# Mutations in an antibody Fv against KhpA

The target is the bacterial RNA-binding protein KhpA.

Target sequence: MKELVEKIVQALVDYPEEVRVREIEGPRTNIVEIRVSKPDIGKLIGRAGKNISALRIIVAGAGKGRRYMVEVVEEDRPLSQERQSQEDRNQETD

Starting Fv, numbered sequentially along each chain: VH: QVQLQQSGAELMKPGASVKISCKSTGYISPISFMEWIKQRPGHGLEWIGEINPGYGVTNYNEKFKGKATFTADTSSNTAYMQLSSLTFEDSAVYYCARDEGADLGGSLVYWGQGTSVTVSS VL: DIVMTQSPSSLSASLGGRVTITCKASQDVLRYVGWYQHRPGKGPRLLIHYASKLQPGIPSRFSGGGSGRDYSFNISNLEPEDIATYYCLQTVLDSTFGGGTKLEIK

Computed backbone of the complex, before any changes:
Amino acid sequence: MKELVEKIVQALVDYPEEVRVREIEGPRTNIVEIRVSKPDIGKLIGRAGKNISALRIIVAGAGKGRRYMVEVVEEDRPLSQERQSQEDRNQETD
Amino acid sequence: QVQLQQSGAELMKPGASVKISCKSTGYISPISFMEWIKQRPGHGLEWIGEINPGYGVTNYNEKFKGKATFTADTSSNTAYMQLSSLTFEDSAVYYCARDEGADLGGSLVYWGQGTSVTVSS
Amino acid sequence: DIVMTQSPSSLSASLGGRVTITCKASQDVLRYVGWYQHRPGKGPRLLIHYASKLQPGIPSRFSGGGSGRDYSFNISNLEPEDIATYYCLQTVLDSTFGGGTKLEIK
Repeated sequence: MKELVEKIVQALVDYPEEVRVREIEGPRTNIVEIRVSKPDIGKLIGRAGKNISALRIIVAGAGKGRRYMVEVVEEDRPLSQERQSQEDRNQETD
Repeated sequence: QVQLQQSGAELMKPGASVKISCKSTGYISPISFMEWIKQRPGHGLEWIGEINPGYGVTNYNEKFKGKATFTADTSSNTAYMQLSSLTFEDSAVYYCARDEGADLGGSLVYWGQGTSVTVSS
Repeated sequence: DIVMTQSPSSLSASLGGRVTITCKASQDVLRYVGWYQHRPGKGPRLLIHYASKLQPGIPSRFSGGGSGRDYSFNISNLEPEDIATYYCLQTVLDSTFGGGTKLEIK
């Protein structure tokens, strides 16, 4: 899953070398965390969230019946606390 | 529009088993889950677990492992929940609900009408 | 397990008024919070997903917000049809409902 998401996100953004994807396996849900450069956050999310919504559908389809959560993480959040501090970047209204 | 139709009310004795059906009409996404929810009289909603009918993947709330068993028949668009070894605490209304997959974060978009199960001696 | 502490458990308000319901999660739920309406004699209905996104066909007098562990739900311009019990639901790990809020209108 990690490699698939990396390739898709790298194709969407202006700074593909800054793309980092981390996959965290859980008992019910796997989490795919995406980090991009700050100027690229809008390109990843897309107008009205359409790009990130499409990526979530692709990931779910490729997940073979497993639940996946796809999250965009800001670069200024520590990895040890990233799951606790997602609120600023997870809105899809933009 | 997707609609969920549940099987009718059940009057059961302690120690028996019951199987509740939930039929979906309309298109069923292969990434969608069928969820099962319990509501005892005077209580709130409680998540029992889920099945991805397309892949047969199941996830159970730990409280209901050994109590509930999920199956699905994709040819008839019907999901099932079997409750085993019934007790008076299993008397409740049971709902099926369906998500739209990952793009709504597991939100329960479509709901069945509920199935009342009454366990009495 | 993630606990969703929903407040208040019941409330009463006037027609045309405004109410606020809150849910506090025991850990960060990443805005994967939905708000549901359960009217007597009907199945539950999804109003809001992803903390703040209004479902199609739901009036804009319903709104939601929050992040991390703290989530809120608001109804403005209360109407008689709003008499119901309202639930938050987190779907990050196991799905966990809040305890519910019974809304009555005087």

All structures and binding outcomes described here are computational predictions rather than measurements.

## VH G106S and VL Y32L

VH G106 in CDR-H3 grazes target R67, while VL Y32 in CDR-L1 lies against target M69 and E71 and hydrogen-bonds to the latter. The predicted effect is strongly negative, and the starting design remains the parent. The Fv repositions, with VH S106 hydrogen-bonding to R67 and VL L32 moving to target T29 and I31. Leucine cannot bond to E71, which may contribute.

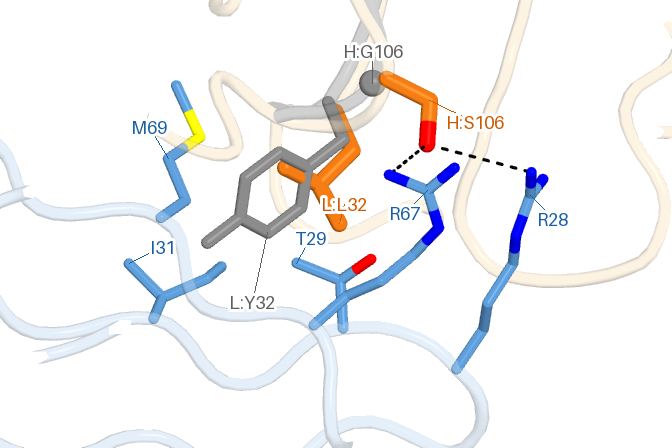
VL Y32L and VH G106S near target R28, T29, I31, R67 and M69, with old side chains gray, new ones orange and target residues blue. Only one of the repeated predictions is pictured each time, with dashes for its possible hydrogen bonds; the text goes by what most predictions agree on, which may be fewer bonds.

## VH Y55K and VL Y32S

VH Y55 in CDR-H2 covers target K64 and G65, and VL Y32 engages target M69 and E71. This mutant is expected to be a weaker binder. In an altered pose, VH K55 keeps G65 and bonds to the target G61 backbone, but VL S32 only skims the surface. Removing two broad aromatic rings probably costs packing.

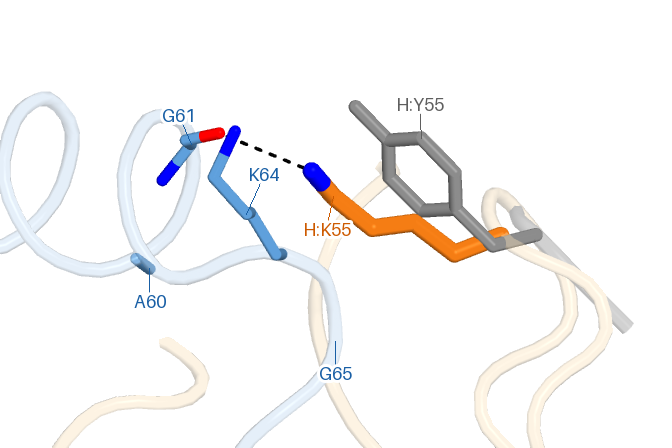
VH Y55K with target A60, G61, K64 and G65.

## VH A102P, VL D28N and VL L93G

VH A102 in CDR-H3 touches target R56, VL D28 in CDR-L1 has no stable partner, and VL L93 in CDR-L3 bonds through its backbone to target R28. The result is a predicted gain, and this mutant becomes the parent. As the pose adjusts, VH P102 spreads across target R56, I57 and A60, VL N28 hydrogen-bonds to target E82, and VL G93 keeps the backbone bond. Proline's nonpolar ring plausibly suits this helical patch, although any of the three mutations could be responsible.

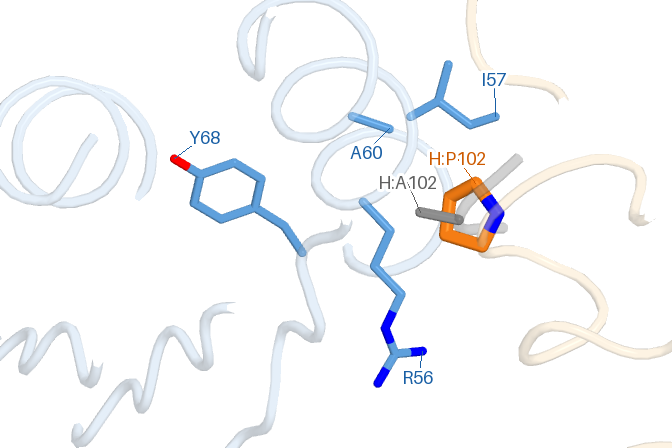
VH A102P with target R56, I57, A60 and Y68.

## VH E50A and VL Y32F

VH E50 in CDR-H2 forms salt bridges with target R28 and R67, and VL Y32 hydrogen-bonds to target E71. The pair is predicted to impair binding. The Fv shifts, VH A50 hardly reaches R28, and VH D99 also loses its bridge to R67. VL F32 keeps target M69 but lacks the hydroxyl for E71. Either polar loss could account for the result.

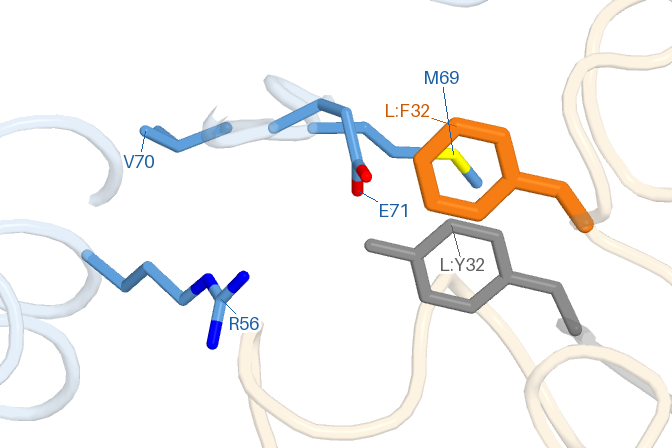
VL Y32F with target R56, M69, V70 and E71.

## VH N59R and VH G106L

VH N59 in CDR-H2 rests against target R28, and VH G106 lightly contacts target R67. Together the mutations are predicted to be harmful. VH R59 bonds to the target P27 backbone and VH L106 meets R67, but the pose changes and VH D103 leaves target I57. Added bulk, or positive charge beside R28, may outweigh the new contacts.

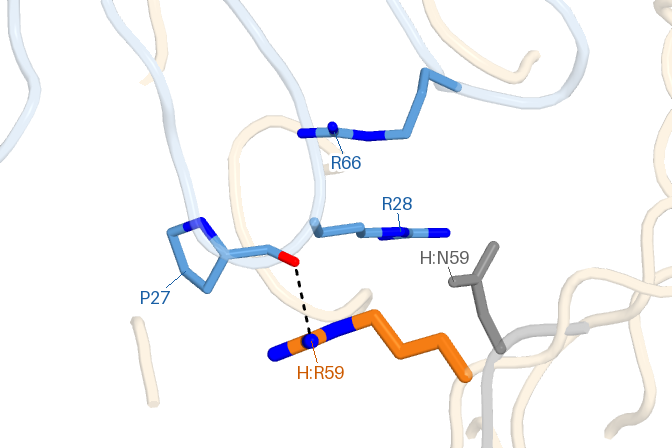
VH N59R with target P27, R28 and R66.

## VH P102Q and VL N28D

VH P102 covers target R56, I57 and A60, while VL N28 bonds to target E82. A predicted loss follows. VH Q102 trades the helix for a bond to the target Y68 backbone, VL D28 has no lasting partner, and packing around target E71 loosens. This suggests that proline, asparagine or both contributed to the earlier gain.

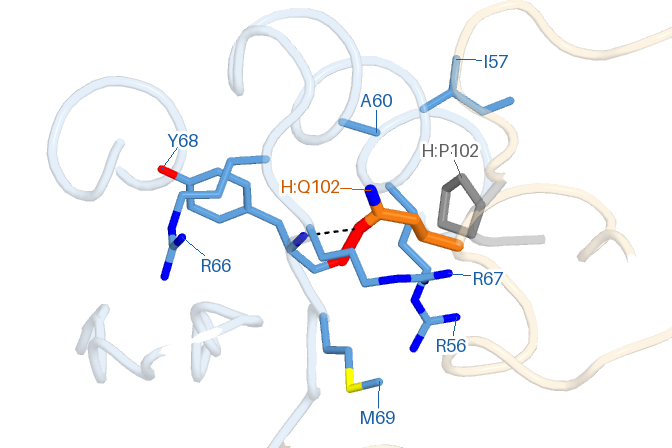
VH P102Q with target R56, I57, A60 and R66 through M69.

## VH L108M and VH V109E

Neither VH L108 nor VH V109, both in CDR-H3, makes sustained contact with the target. The predicted effect is positive, and both mutations are carried forward. The new side chains also stay clear of the target, and VH D103 loses a hydrogen bond to target S53. The contacts do not explain the gain.

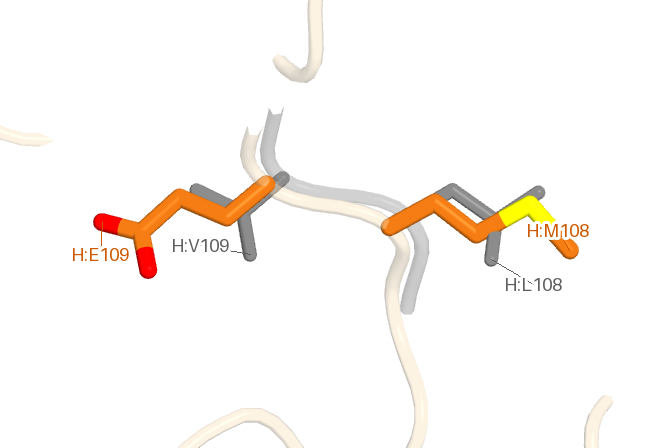
VH L108M and VH V109E, with no target residue close enough to draw.

## VH D103I and VH G105L

In CDR-H3, VH D103 lies against target I57, and VH G105 has no regular partner. The mutations are predicted to improve binding, making this mutant the parent. VH I103 retains I57, and VH L105 adds contact with target R56, although VH E50 loses some packing with target R67. Isoleucine is a likelier match than aspartate for nonpolar I57, and leucine can lie along the arginine's aliphatic stem; the two contributions cannot be separated.

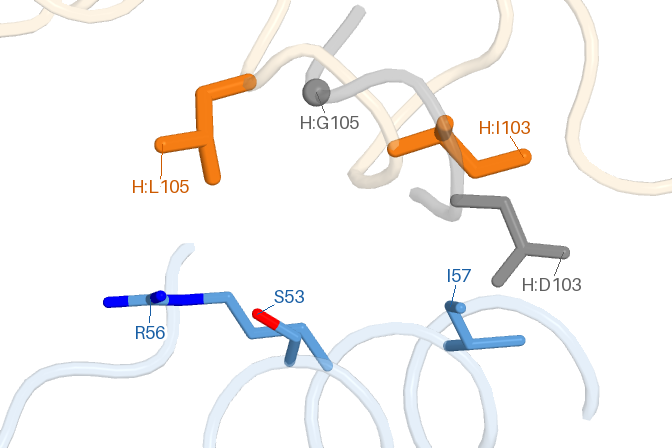
VH D103I and VH G105L with target S53, R56 and I57.

## VH F33I, VL G93D and VL S95A

VH F33 in CDR-H1 sits against target R67, while the VL G93 backbone and VL S95, in CDR-L3, hydrogen-bond to target R28. The outcome is a large predicted loss. VH I33 and VL A95 scarcely reach their arginines, though VL D93 keeps the backbone bond. R28 gains a salt bridge to VL D94 but loses the one to VH E35. Disturbing both arginine sites is probably costly.

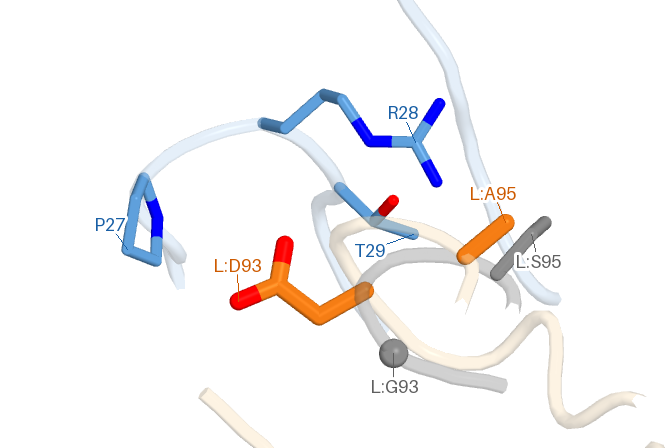
VL G93D and VL S95A with target P27, R28 and T29.

## VH P102D, VL R31H and VL D94N

VH P102 covers the target R56–A60 patch, VL R31 in CDR-L1 meets target Q84, and VL D94 brushes target R28. This combination is expected to bind more weakly. VH D102 and VL H31 disengage, VL N94 stays marginal, and VH L105 moves from R56 to target M69 as the Fv reorients. A carboxylate likely fits the partly nonpolar patch poorly.

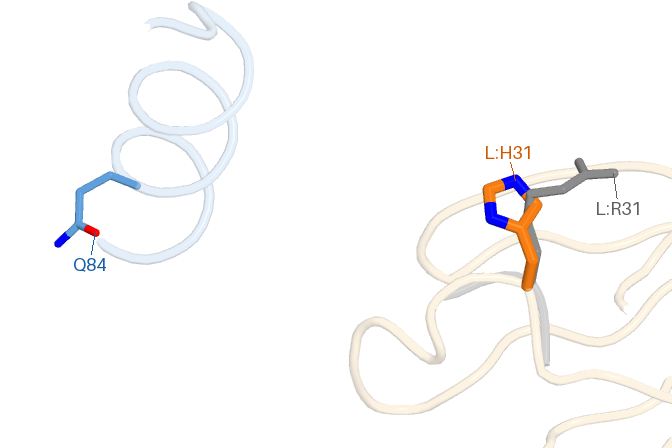
VL R31H with target Q84.

## VH I31R, VH V57Y and VL S95N

VH I31 in CDR-H1 touches target A60, VH V57 in CDR-H2 touches target G65, and VL S95 bonds to target R28. The predicted effect is negative. In a changed pose, VH R31 and Y57 extend to target G61 and R66, respectively. However, R28 loses both its bond to VL position 95 and its bridge to VH E35, which may matter more.

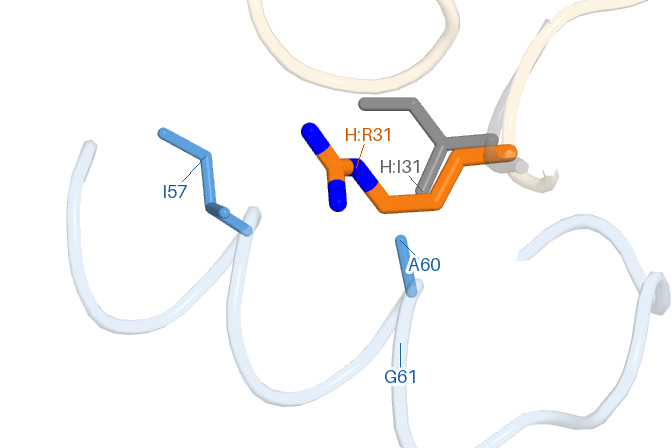
VH I31R with target I57, A60 and G61.

## VL L30G and VL S95Q

VL L30 in CDR-L1 nestles against target M69 and L79, and VL S95 bonds to target R28. These changes are predicted to be harmful. VL G30 gives up most of that hydrophobic contact. VL Q95 touches R28 without bonding, and the VH E35 bridge disappears again, suggesting that serine helps position the arginine.

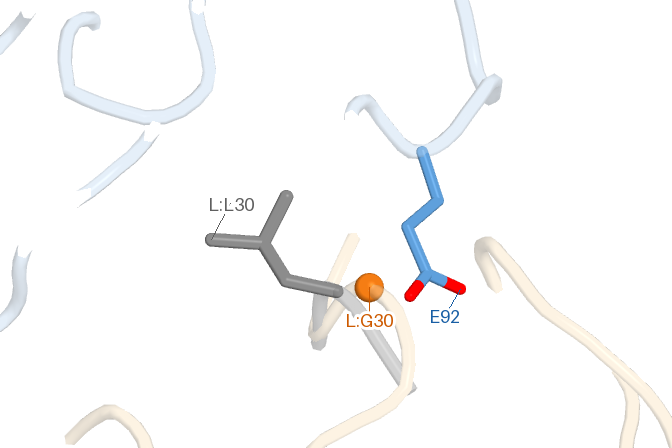
VL L30G with target E92.

## VH Y55R and VL L30G

VH Y55 lies over target K64 and G65, and VL L30 contacts target M69 and L79. The mutant shows a predicted loss. VH R55 preserves the tyrosine's partners, but VL G30 has none. The missing leucine is a plausible cause, as is positive charge next to K64.

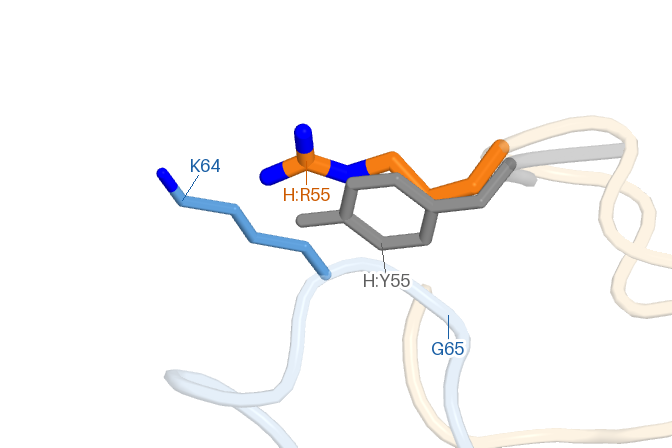
VH Y55R with target K64 and G65.

## VH D99S and VH P102A

In CDR-H3, VH D99 forms a salt bridge with target R67, and VH P102 spans target R56, I57 and A60. The substitutions are predicted to impair binding. VH S99 offers only a neutral hydrogen bond, and VH A102 no longer reaches A60. Each probably provides a weaker version of the parent's interaction.

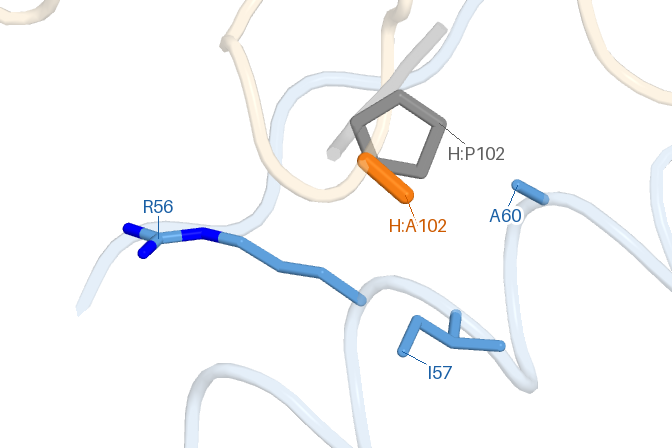
VH P102A with target R56, I57 and A60.

## VH I31L, VH D99A and VH L105Y

VH I31 contacts target A60, VH D99 pairs with target R67, and VH L105 leans on target R56. A weaker binder is expected. VH L31 adds target G61, but VH A99 loses R67 and VH Y105 only grazes R56. The Fv moves, drawing VH P102 off R56 and target I57. Lost charge pairing and an oversized ring may both contribute.

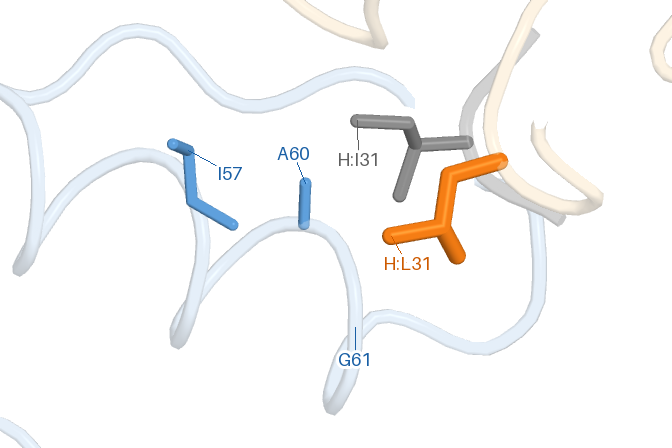
VH I31L with target I57, A60 and G61.

## VH I31G, VH P102S and VL G93F

VH I31 and P102 share target A60, with the proline also covering target R56 and I57; the VL G93 backbone bonds to target R28. The predicted effect is strongly negative. VH G31 hardly meets A60, and VH S102 retains only R56. VL F93 keeps the bond and reaches target R83, but the pose changes and VH E35 releases R28. Stripping nonpolar cover from the helix is a likely factor.

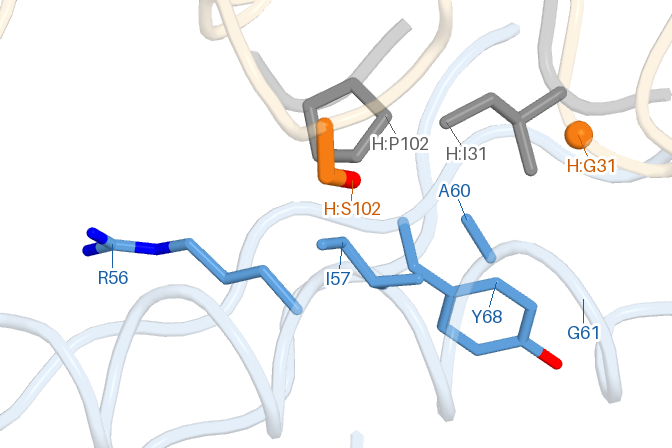
VH P102S and VH I31G with target R56, I57, A60, G61 and Y68.

## VH I31T, VL L30I and VL G93Q

VH I31 meets target A60, VL L30 meets target M69 and L79, and VL G93 bonds to target R28. The mutations are predicted to be harmful. VH T31 and VL Q93 preserve their contacts, whereas VL I30 switches to target E71. Leucine's shape may therefore matter as well as its hydrophobicity.

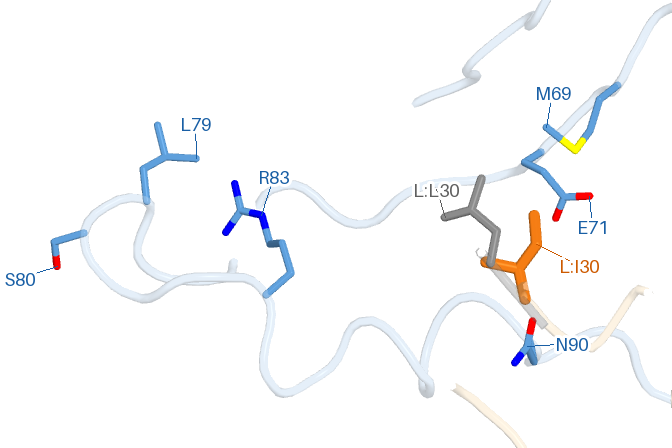
VL L30I with target M69, E71, L79, S80, R83 and N90.

## VH N52Q and VL L30G

VH N52 in CDR-H2 sits against target G65, and VL L30 against target M69 and L79. The predicted loss is large. The mutant cannot be placed reliably on the target, so its contacts are unknown. Other mutants carrying VL L30G fare less badly, hinting that glutamine is too long beside G65.

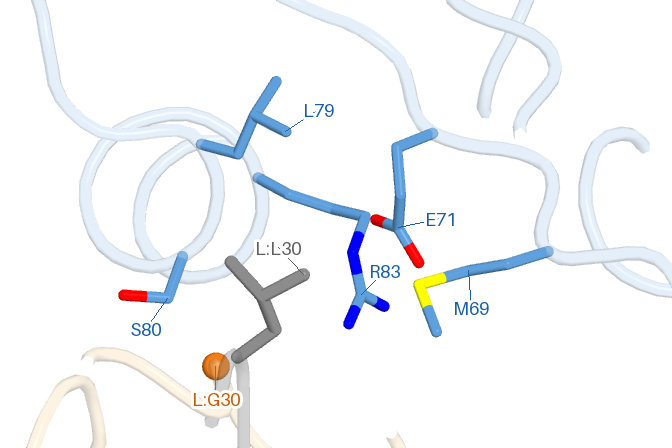
VL L30G, laid onto the parent's pose, with target M69, E71, L79, S80 and R83.

## The final design

The best design carries VH A102P, D103I, G105L, L108M and V109E, with VL D28N and L93G. It is expected to be a much stronger binder than the starting Fv, and its interface is modelled with confidence.

Final sequence: VH: QVQLQQSGAELMKPGASVKISCKSTGYISPISFMEWIKQRPGHGLEWIGEINPGYGVTNYNEKFKGKATFTADTSSNTAYMQLSSLTFEDSAVYYCARDEGPILLGSMEYWGQGTSVTVSS VL: DIVMTQSPSSLSASLGGRVTITCKASQNVLRYVGWYQHRPGKGPRLLIHYASKLQPGIPSRFSGGGSGRDYSFNISNLEPEDIATYYCLQTVGDSTFGGGTKLEIK

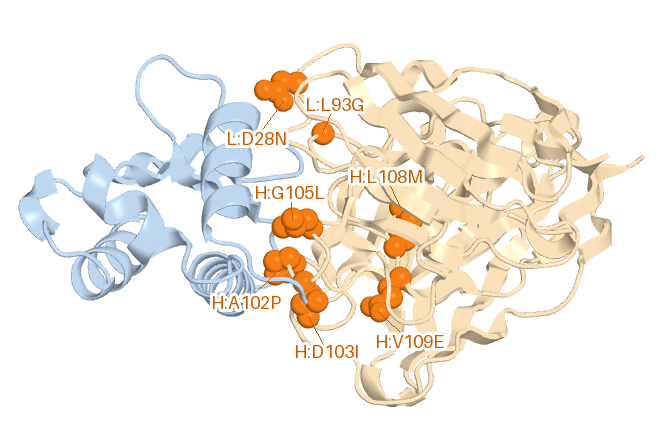
The final complex, with the target pale blue, the Fv pale orange and side chains that differ from the start as orange spheres.

## What the predictions favor

Because every mutant combines mutations, individual preferences remain inferences. Target R28 and R67 favor acidic partners at VH E35, E50 and D99, supported by aromatic VH F33 and W47 and by hydrogen bonds from VL S95 and the VL G93 backbone. The target helix at R56, I57 and A60 favors nonpolar VH I31, P102, I103 and L105. Target K64 and G65 are covered by VH N52, Y55 and V57. Around target M69, E71 and L79, the predictions favor leucine at VL 30 and tyrosine, with its hydroxyl, at VL 32.

The predictions argue against neutralizing the acidic cluster, replacing VH P102 or VL S95, shrinking the hydrophobic contacts, or placing longer or basic side chains in CDR-H2.